Student: A proline in a helix sits at the heart of this site, on a Roadblock/LAMTOR2 domain-containing protein from Opitutaceae.

The target is: MQPDGSVAGEVLGAVIEMPSGGGYDTLAAYADGTARYLNFSGKAIFWDQPDEKIKALCKSLIDSTIPASGAARPRTTLSLPKGDAQVTLLTRSGNYVIVNPPQSVVEAGAALMIEMMNGVKQGKNAPAPKKED

The starting nanobody is: QVQLQESGGGLVQPGGSLRLSCAASGRTSSAVYMSWFRQAPGKEREFVAVANLNDGKTFYADSVQGRFTVSRDDAKNTVYLQMNSLKPEDTAVYYCAILTNLGSYNYKAYWGQGTQVTVSA

Predicted structure:
């Protein structure tokens, strides 16, 4: 008899939700090398341009979730955790959530987020630069 | 295709040690991770530890870091979980899982039946 909730099939992306500033920061990484960041204040980065470092960091984040995927449960609601971080695996068979994922997942997410922010400062894959800021 | 059998569980006093084994049989050539999970009564299953079979790296849940160690015997297709300094909160059924890569990000998980660990004064 096997435990319920095993993740099976193709993993298409991972979405980290972390408490921040009285709300949540959200970081999504997709297998195609695209990523999305939304912070608690509503500021967003939509990364769609080809970039080998961003692509590698997306892969790193997705890969970091796999060892703990056996603790993932089907995600049937959009509710956020109460003060805990969580990661959602986007799969062909549905979405699965790990609450309080291993530190390696958090570290991989942080690395991707930092690289996205640096790329915006350098004018890569960002909305047109804002002069008045 | 892949069968897993855990062993080594039992009753132990706080501060004691146990070594769990997870023996894999069948087709393991696509295996990329061997992971340990545990589930206490009334709680959700949680991650404990993993061995990455490709690069040898190991990772641990914060609650067991420094107390538990994963090791491997590739000749026997067996992964071990050495559990030291056991606490009552470590009481759970322990499961091993092997994750095989079927291509790209496509994974298949195989599970053992579980072995009971009880830490009680």
């Amino acid at each position: 008899m096997q435990p319920d909730g095993s993740v099976a099939g193709e993993v298409l992306g991972a979405v980290i939700e972390m408490p921040s500033g009285g709300g949540y920061d959200t970081l999504a990484a997709y297998a195609d090398g695209t990523a999305r960041y939304l912070n608690f204040s509503g500021k967003a980065i939509f990364w769609d341009q080809p970039d080998e470092k961003i692509k590698a960091l997306c892969k790193s984040l997705i890969d970091s979730t796999i060892p703990a995927s056996g603790a993932a449960r089907p995600r049937t609601t959009l509710s956020l955790p109460k003060g805990d971080a969580q990661v959602t695996l986007l799969t062909r068979s549905g979405n699965y959530v790990i609450v309080n994922p291993p530190q390696s997942v958090v570290e991989a997410g942080a690395a991707l987020m930092i690289e996205m922010m640096n790329g915006v400062k350098q004018g890569k894959n960002a909305p047109a630069p804002k002069k008045e800021d | 295709q892949v069968q897993l059998q855990e062993s080594g569980g039992g009753l132990v006093q706080p501060g004691g040690s146990l070594r769990l084994s997870c023996a894999a049989s069948g087709r393991t050539s696509s295996a990329v991770y061997m992971s340990w999970f545990r589930q206490a009564p009334g709680k959700e299953r949680e991650f404990v530890a993993v061995a990455n079979l490709n690069d040898g790296k190991t990772f641990y849940a914060d609650s067991v870091q420094g107390r538990f160690t994963v090791s491997r015997d590739d000749a026997k297709n067996t992964v071990y979980l050495q559990m030291n300094s056991l606490k009552p909160e470590d009481t759970a059924v322990y499961y091993c899982a092997i994750l095989t890569n079927l291509g790209s990000y496509n994974y298949k998980a195989y599970w053992g039946q579980g072995t009971q660990v009880t830490v009680s004064a």

How do the two meet?

Tutor: Every structure and binding effect here is computed, and would take experiments to confirm. That proline, target P67, is surrounded by binder Y33, S35, F47, V50 and L99. The binder's framework meets target A68, G70, A71 and R73, while its CDR3 loop runs along target G9 to V11. Numbering is sequential along each chain, not an antibody scheme. Each design is compared with the template, meaning the best so far.

Student: Rank binder V50I/F59L against the starting template. Which binds more strongly?

Tutor: The template, by a wide predicted margin. In CDR2, V50 rests against target P67 and F59 against target S104. Both substitutions stay hydrophobic, so shape may matter, but the variant cannot be placed reliably enough to read new contacts.

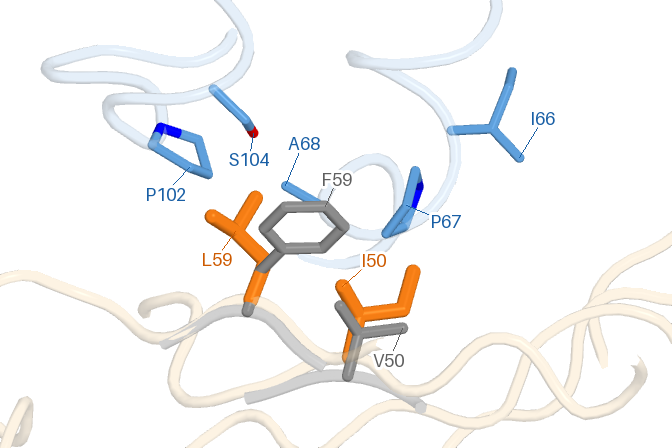
V50I/F59L overlaid on the template's pose, with old side chains gray, new ones orange, and target residues including P67 and S104 blue. Each close-up shows one of several predicted models, with close polar atoms joined by dashes; the text follows the consensus of the predictions, so the two can differ.

Student: If we introduce F59N/Y110G, should the binder improve?

Tutor: No, expect a steep decline. Asparagine replaces the ring lying against target S104. Binder Y110 has no lasting target contact, though glycine there might loosen CDR3. With the new pose uncertain, either could be responsible.

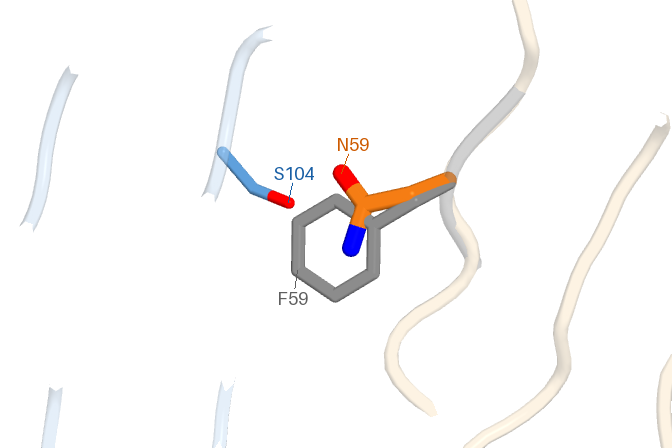
F59N beside target S104, overlaid on the template's pose.

Student: Assume L99V/Y105N is introduced. Is binding predicted to drop?

Tutor: Yes, it is predicted to drop. In CDR3, L99 touches target I66 and P67, while Y105 pairs its backbone with target V11 and nestles among V11, A31, K59 and I62. Smaller side chains plausibly fill these spaces less well, although no dependable pose confirms it.

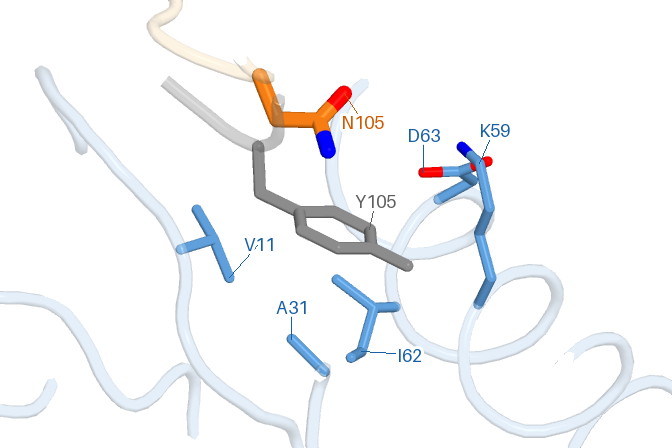
Y105N among target V11, A31, K59 and I62.

Student: Would Y105R/N106F be a stronger or a weaker candidate?

Tutor: Weaker, the prediction suggests. Binder N106 lies along target G9 and E10, hydrogen-bonding to the E10 backbone, which a phenylalanine side chain cannot do. Arginine at 105 could also bring positive charge near target K59. The new contacts are unresolved, so both are inferences.

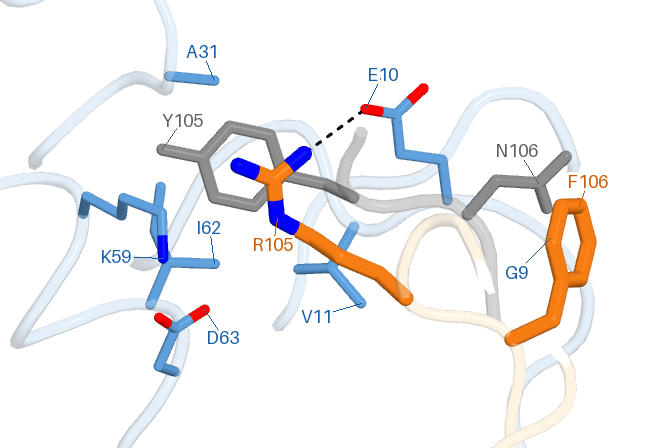
Y105R/N106F near target G9, E10, V11 and K59.

Student: In which direction does S35K/Y107G push binding?

Tutor: Sharply downward, as modelled. S35 in CDR1 hydrogen-bonds to the backbone of target P67, and Y107 in CDR3 leans on target I66. No clear pose emerges, but lysine may be too long for the first spot, and glycine leaves the second without a side chain.

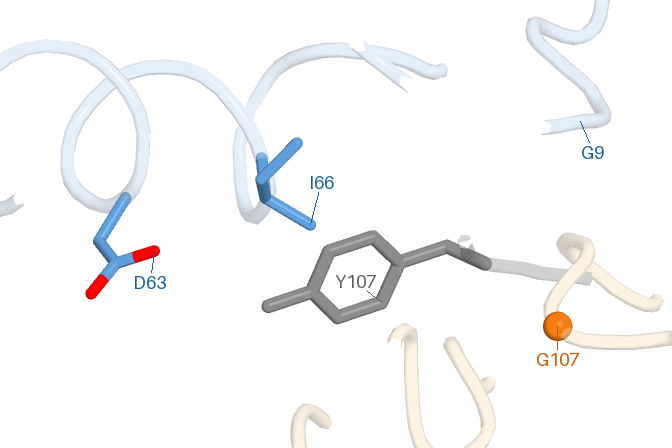
Y107G near target G9, D63 and I66, overlaid on the template's pose.

Student: Is V50L/Y105M expected to increase affinity?

Tutor: No, a large decrease is expected. Leucine changes the branching beside target P67, and methionine replaces the flat ring against target K59 and I62. Hydrophobicity alone seems insufficient, though the variant's placement is too doubtful to say where it falls short.

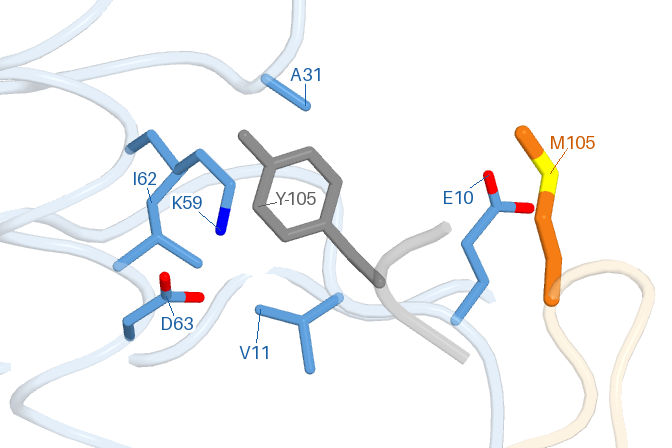
Y105M near target V11, K59 and I62, overlaid on the template's pose.

Student: Between F59V/Y105E and the template, which binds more strongly?

Tutor: The template is predicted to be far stronger. The variant gives up rings at two separate patches, target S104 and the surface around target V11 and I62. Glutamate might seem a partner for target K59, but no trustworthy pose supports that pairing.

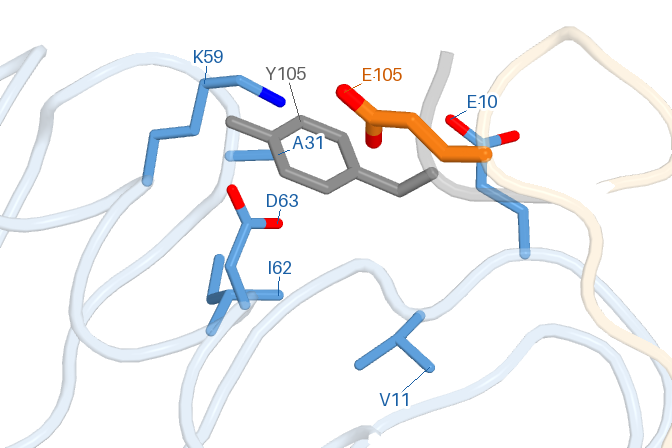
Y105E near target V11, A31, K59 and I62.

Student: Should we expect an improvement from L99T/Y107M?

Tutor: No, expect a large decline. Both original side chains touch target I66. A small polar threonine and a flexible methionine may cover that hydrophobic residue poorly, although where they settle is unclear.

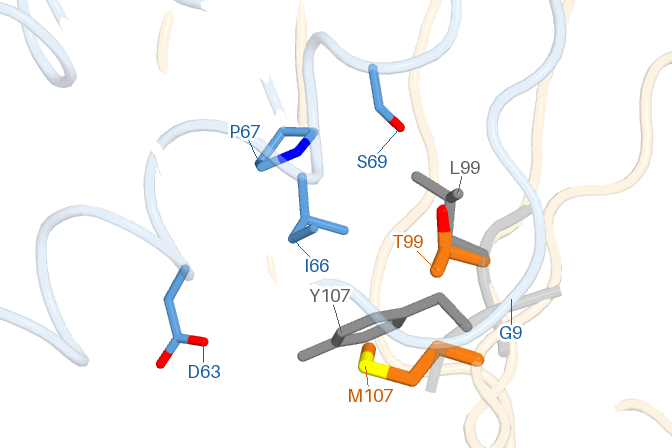
L99T/Y107M around target I66 and P67, overlaid on the template's pose.

Student: Suppose we make V50P/A109R. Is binding predicted to fall?

Tutor: Yes, and by a lot. Proline may distort the binder strand facing target P67. In CDR3, A109 only grazes target V7, and arginine adds considerable length and a charge. Without a credible pose, the contacts cannot separate these possibilities.

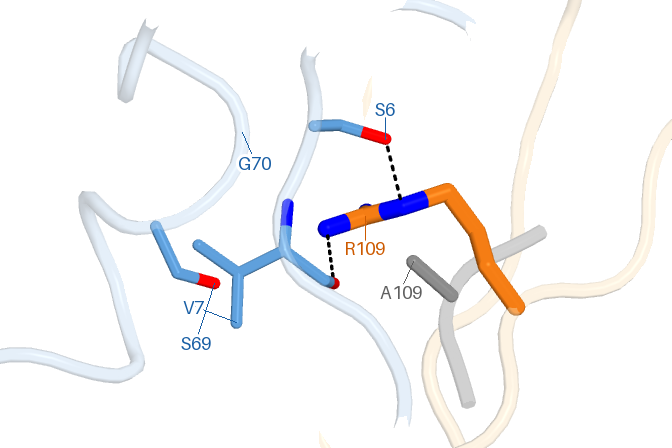
A109R near target S6, V7, S69 and G70.

Student: Would Y33D/F59T make a stronger or a weaker binder?

Tutor: Much weaker, by prediction. Y33 in CDR1 covers target I66 and P67. Aspartate would put a negative charge by that nonpolar patch and near target D63, while threonine removes the ring at target S104. That reasoning rests on the template, since the variant's pose is uncertain.

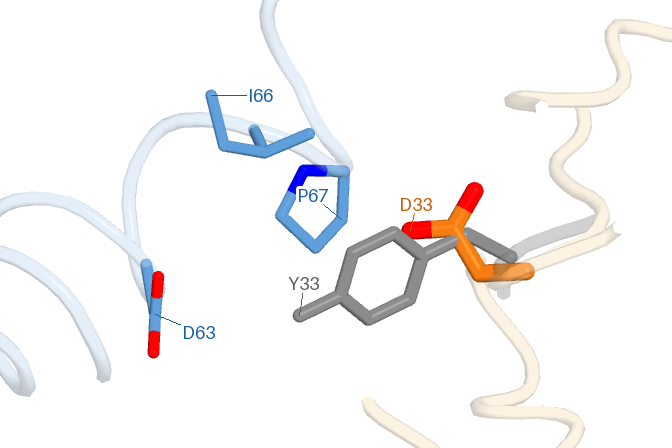
Y33D near target D63, I66 and P67, overlaid on the template's pose.

Student: Which way does Y33N/A109G move binding?

Tutor: Far downward, according to the computation. Asparagine is neutral, so charge cannot explain this one. Lost cover over target I66 and P67 would fit both substitutions at 33, but glycine may also slacken CDR3, and no reliable pose decides the matter.

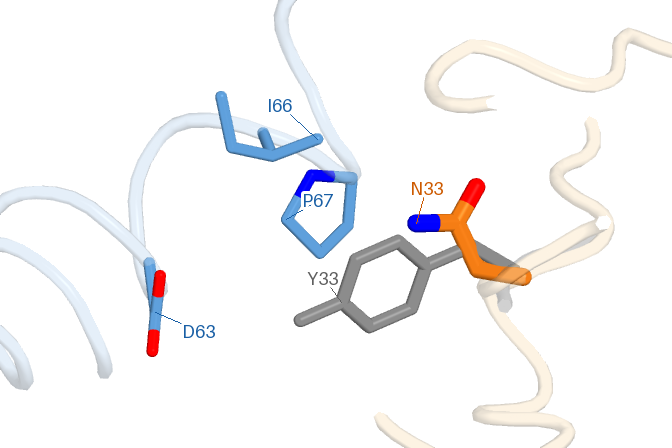
Y33N near target D63, I66 and P67, overlaid on the template's pose.

Student: Is V50Y/A109Q expected to raise affinity?

Tutor: Yes, an increase is expected, and this becomes the template. Y50 keeps the contact with target P67 and adds a hydrogen bond to target S104. Q109 hydrogen-bonds to target S69 and the backbone of V7, which alanine hardly reaches. Binder F47 and L99 lose touch with P67, but the new polar contacts apparently outweigh that. Neither substitution can be credited alone.

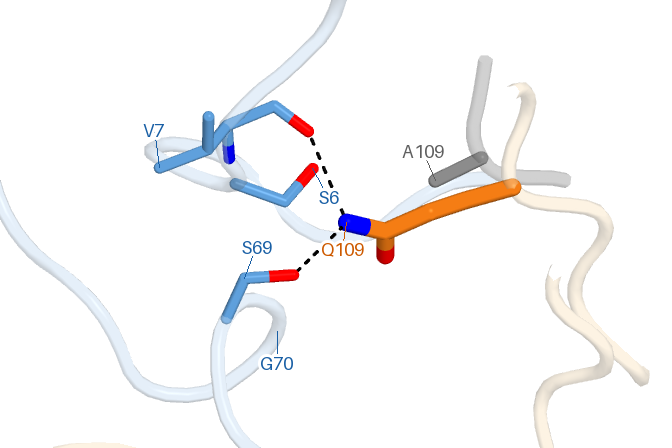
A109Q near target S6, V7, S69 and G70.

Student: Rank Y33D/S35L against this new template. Which is stronger?

Tutor: The template, by a large computed margin. Here Y33 hydrogen-bonds to the backbone of target D63 besides covering I66 and P67. Aspartate probably cannot do the same, and leucine lacks the hydroxyl that serine offers the P67 backbone. The variant's own contacts remain undetermined.

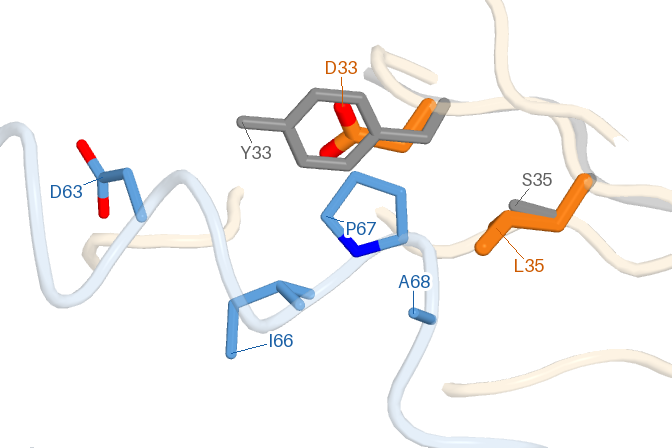
Y33D/S35L near target D63, I66, P67 and A68, overlaid on the template's pose.

Student: If we introduce Y33F/Y107M, should binding improve?

Tutor: No, expect a severe decline. Phenylalanine keeps the ring at 33 but lacks the hydroxyl for target D63, and methionine removes a ring from target I66. There is no convincing pose. Both designs containing Y107M fare very poorly, though each carries another substitution.

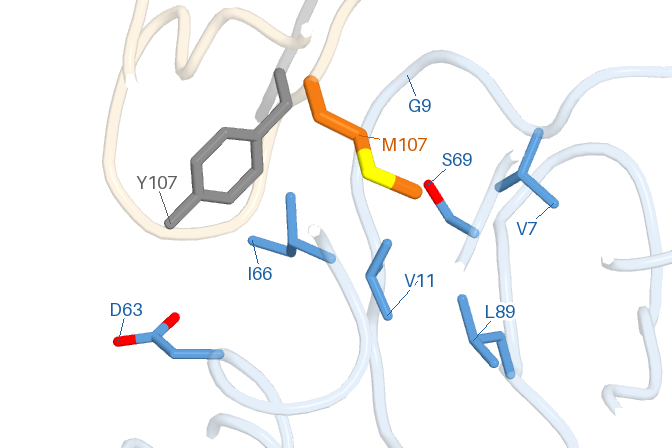
Y107M near target G9, V11, D63 and I66.

Student: Assume K57R/N101R is introduced. Is a drop predicted?

Tutor: No, binding is predicted to rise, and both substitutions join the template. Neither original residue holds a steady contact. Now R57 in CDR2 forms a salt bridge with target E107, and R101 in CDR3 forms one with target D63, despite lying near the positive K59.

Elsewhere, binder Y50 gains packing against target S104 and binder Y105 hydrogen-bonds to the backbone of target A31, while binder Q109 loses its bond to target S69. Charge pairing plausibly drives the gain.

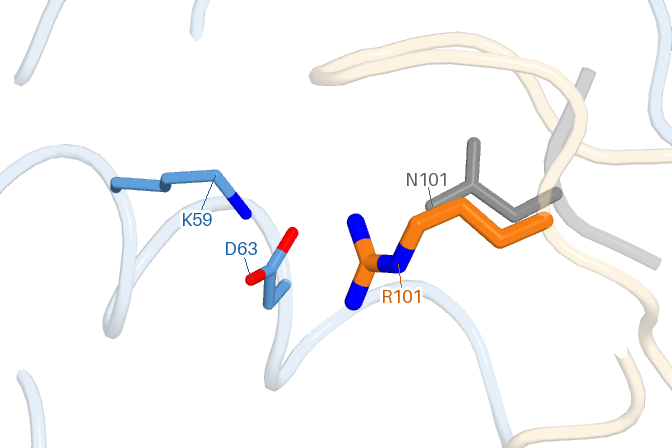
N101R beside target K59 and D63.

Student: Would L99Q/Y107W be a stronger or a weaker candidate?

Tutor: Stronger, as predicted here, so it becomes the template. L99 touches target I66 and P67 in the preceding template, and Q99 keeps only I66. W107 retains tyrosine's contact with I66, trades a hydrogen bond to target D63 for packing against it, and adds a backbone-to-backbone hydrogen bond with target G9. The larger ring may seat CDR3 better, though its effect is not isolated from that of Q99.

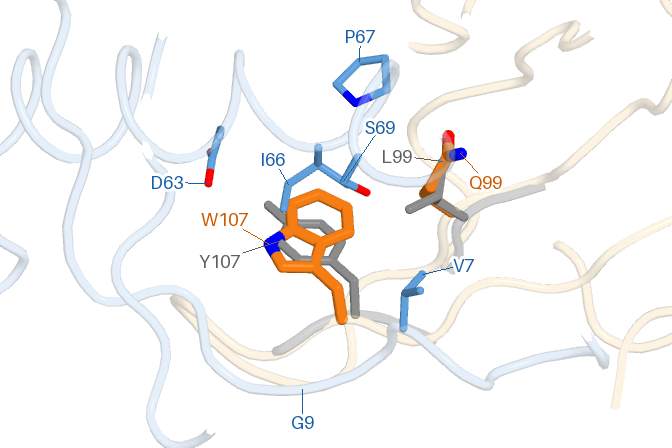
L99Q/Y107W near target G9, D63, I66 and P67.

Student: In which direction does Y33F/R57K push binding?

Tutor: Nowhere much. Predicted binding stays about level, so the template keeps Y33 and R57. F33 still covers target I66 and P67 without the bond to D63, and K57 loses the salt bridge to target E107.

Both polar contacts therefore look dispensable here. That hints that Y107M causes the loss in Y33F/Y107M, and that N101R contributes more than K57R, although the templates differ.

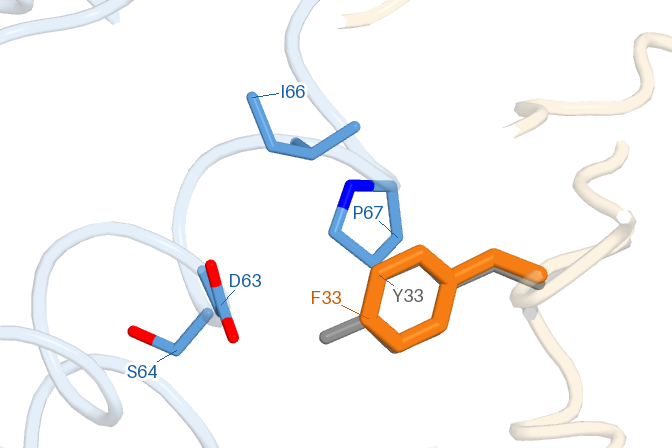
Y33F near target D63, I66 and P67.

Student: Which design comes out best overall?

Tutor: The one carrying V50Y/K57R/L99Q/N101R/Y107W/A109Q. It is predicted to bind far better than the starting nanobody, with a confidently modelled interface.

Its sequence is: QVQLQESGGGLVQPGGSLRLSCAASGRTSSAVYMSWFRQAPGKEREFVAYANLNDGRTFYADSVQGRFTVSRDDAKNTVYLQMNSLKPEDTAVYYCAIQTRLGSYNWKQYWGQGTQVTVSA

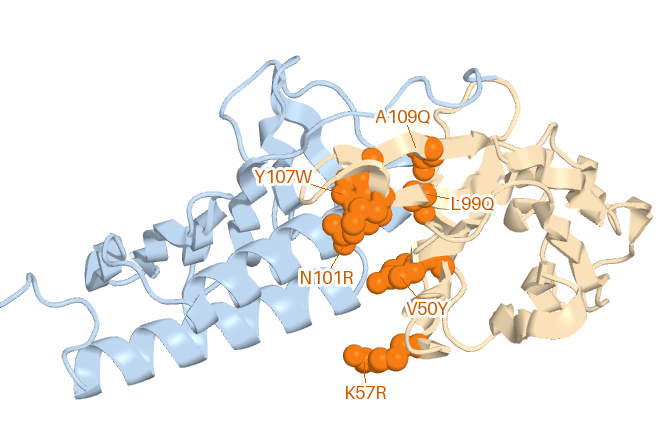
The whole final complex, with the target pale blue, the binder pale orange, and side chains that differ from the start as orange spheres.

Student: So what does this target want from a binder?

Tutor: The predictions favor aromatic cover over target I66 and P67: tyrosine or phenylalanine at binder 33, tyrosine at 50, which also reaches target S104, and tryptophan at 107, accompanied by glutamine at 99. They favor keeping the small S35 for its bond to the target backbone, F59 against target S104, and Y105 and N106 along the target's G9 to V11 loop. Framework F37, E44, R45, F47 and W111 also carry the interface, but no substitution tests them.

Around that core, they favor arginine at binder 101 facing target D63. Position 57 seems to accept arginine or lysine, and glutamine at 109 accompanies a gain, though it keeps no steady contact in the final model.

They disfavor designs that strip the rings from 33, 59, 105 or 107, enlarge 35, or put isoleucine, leucine or proline at 50. Since the substitutions all come in pairs, each preference at a single position remains an inference.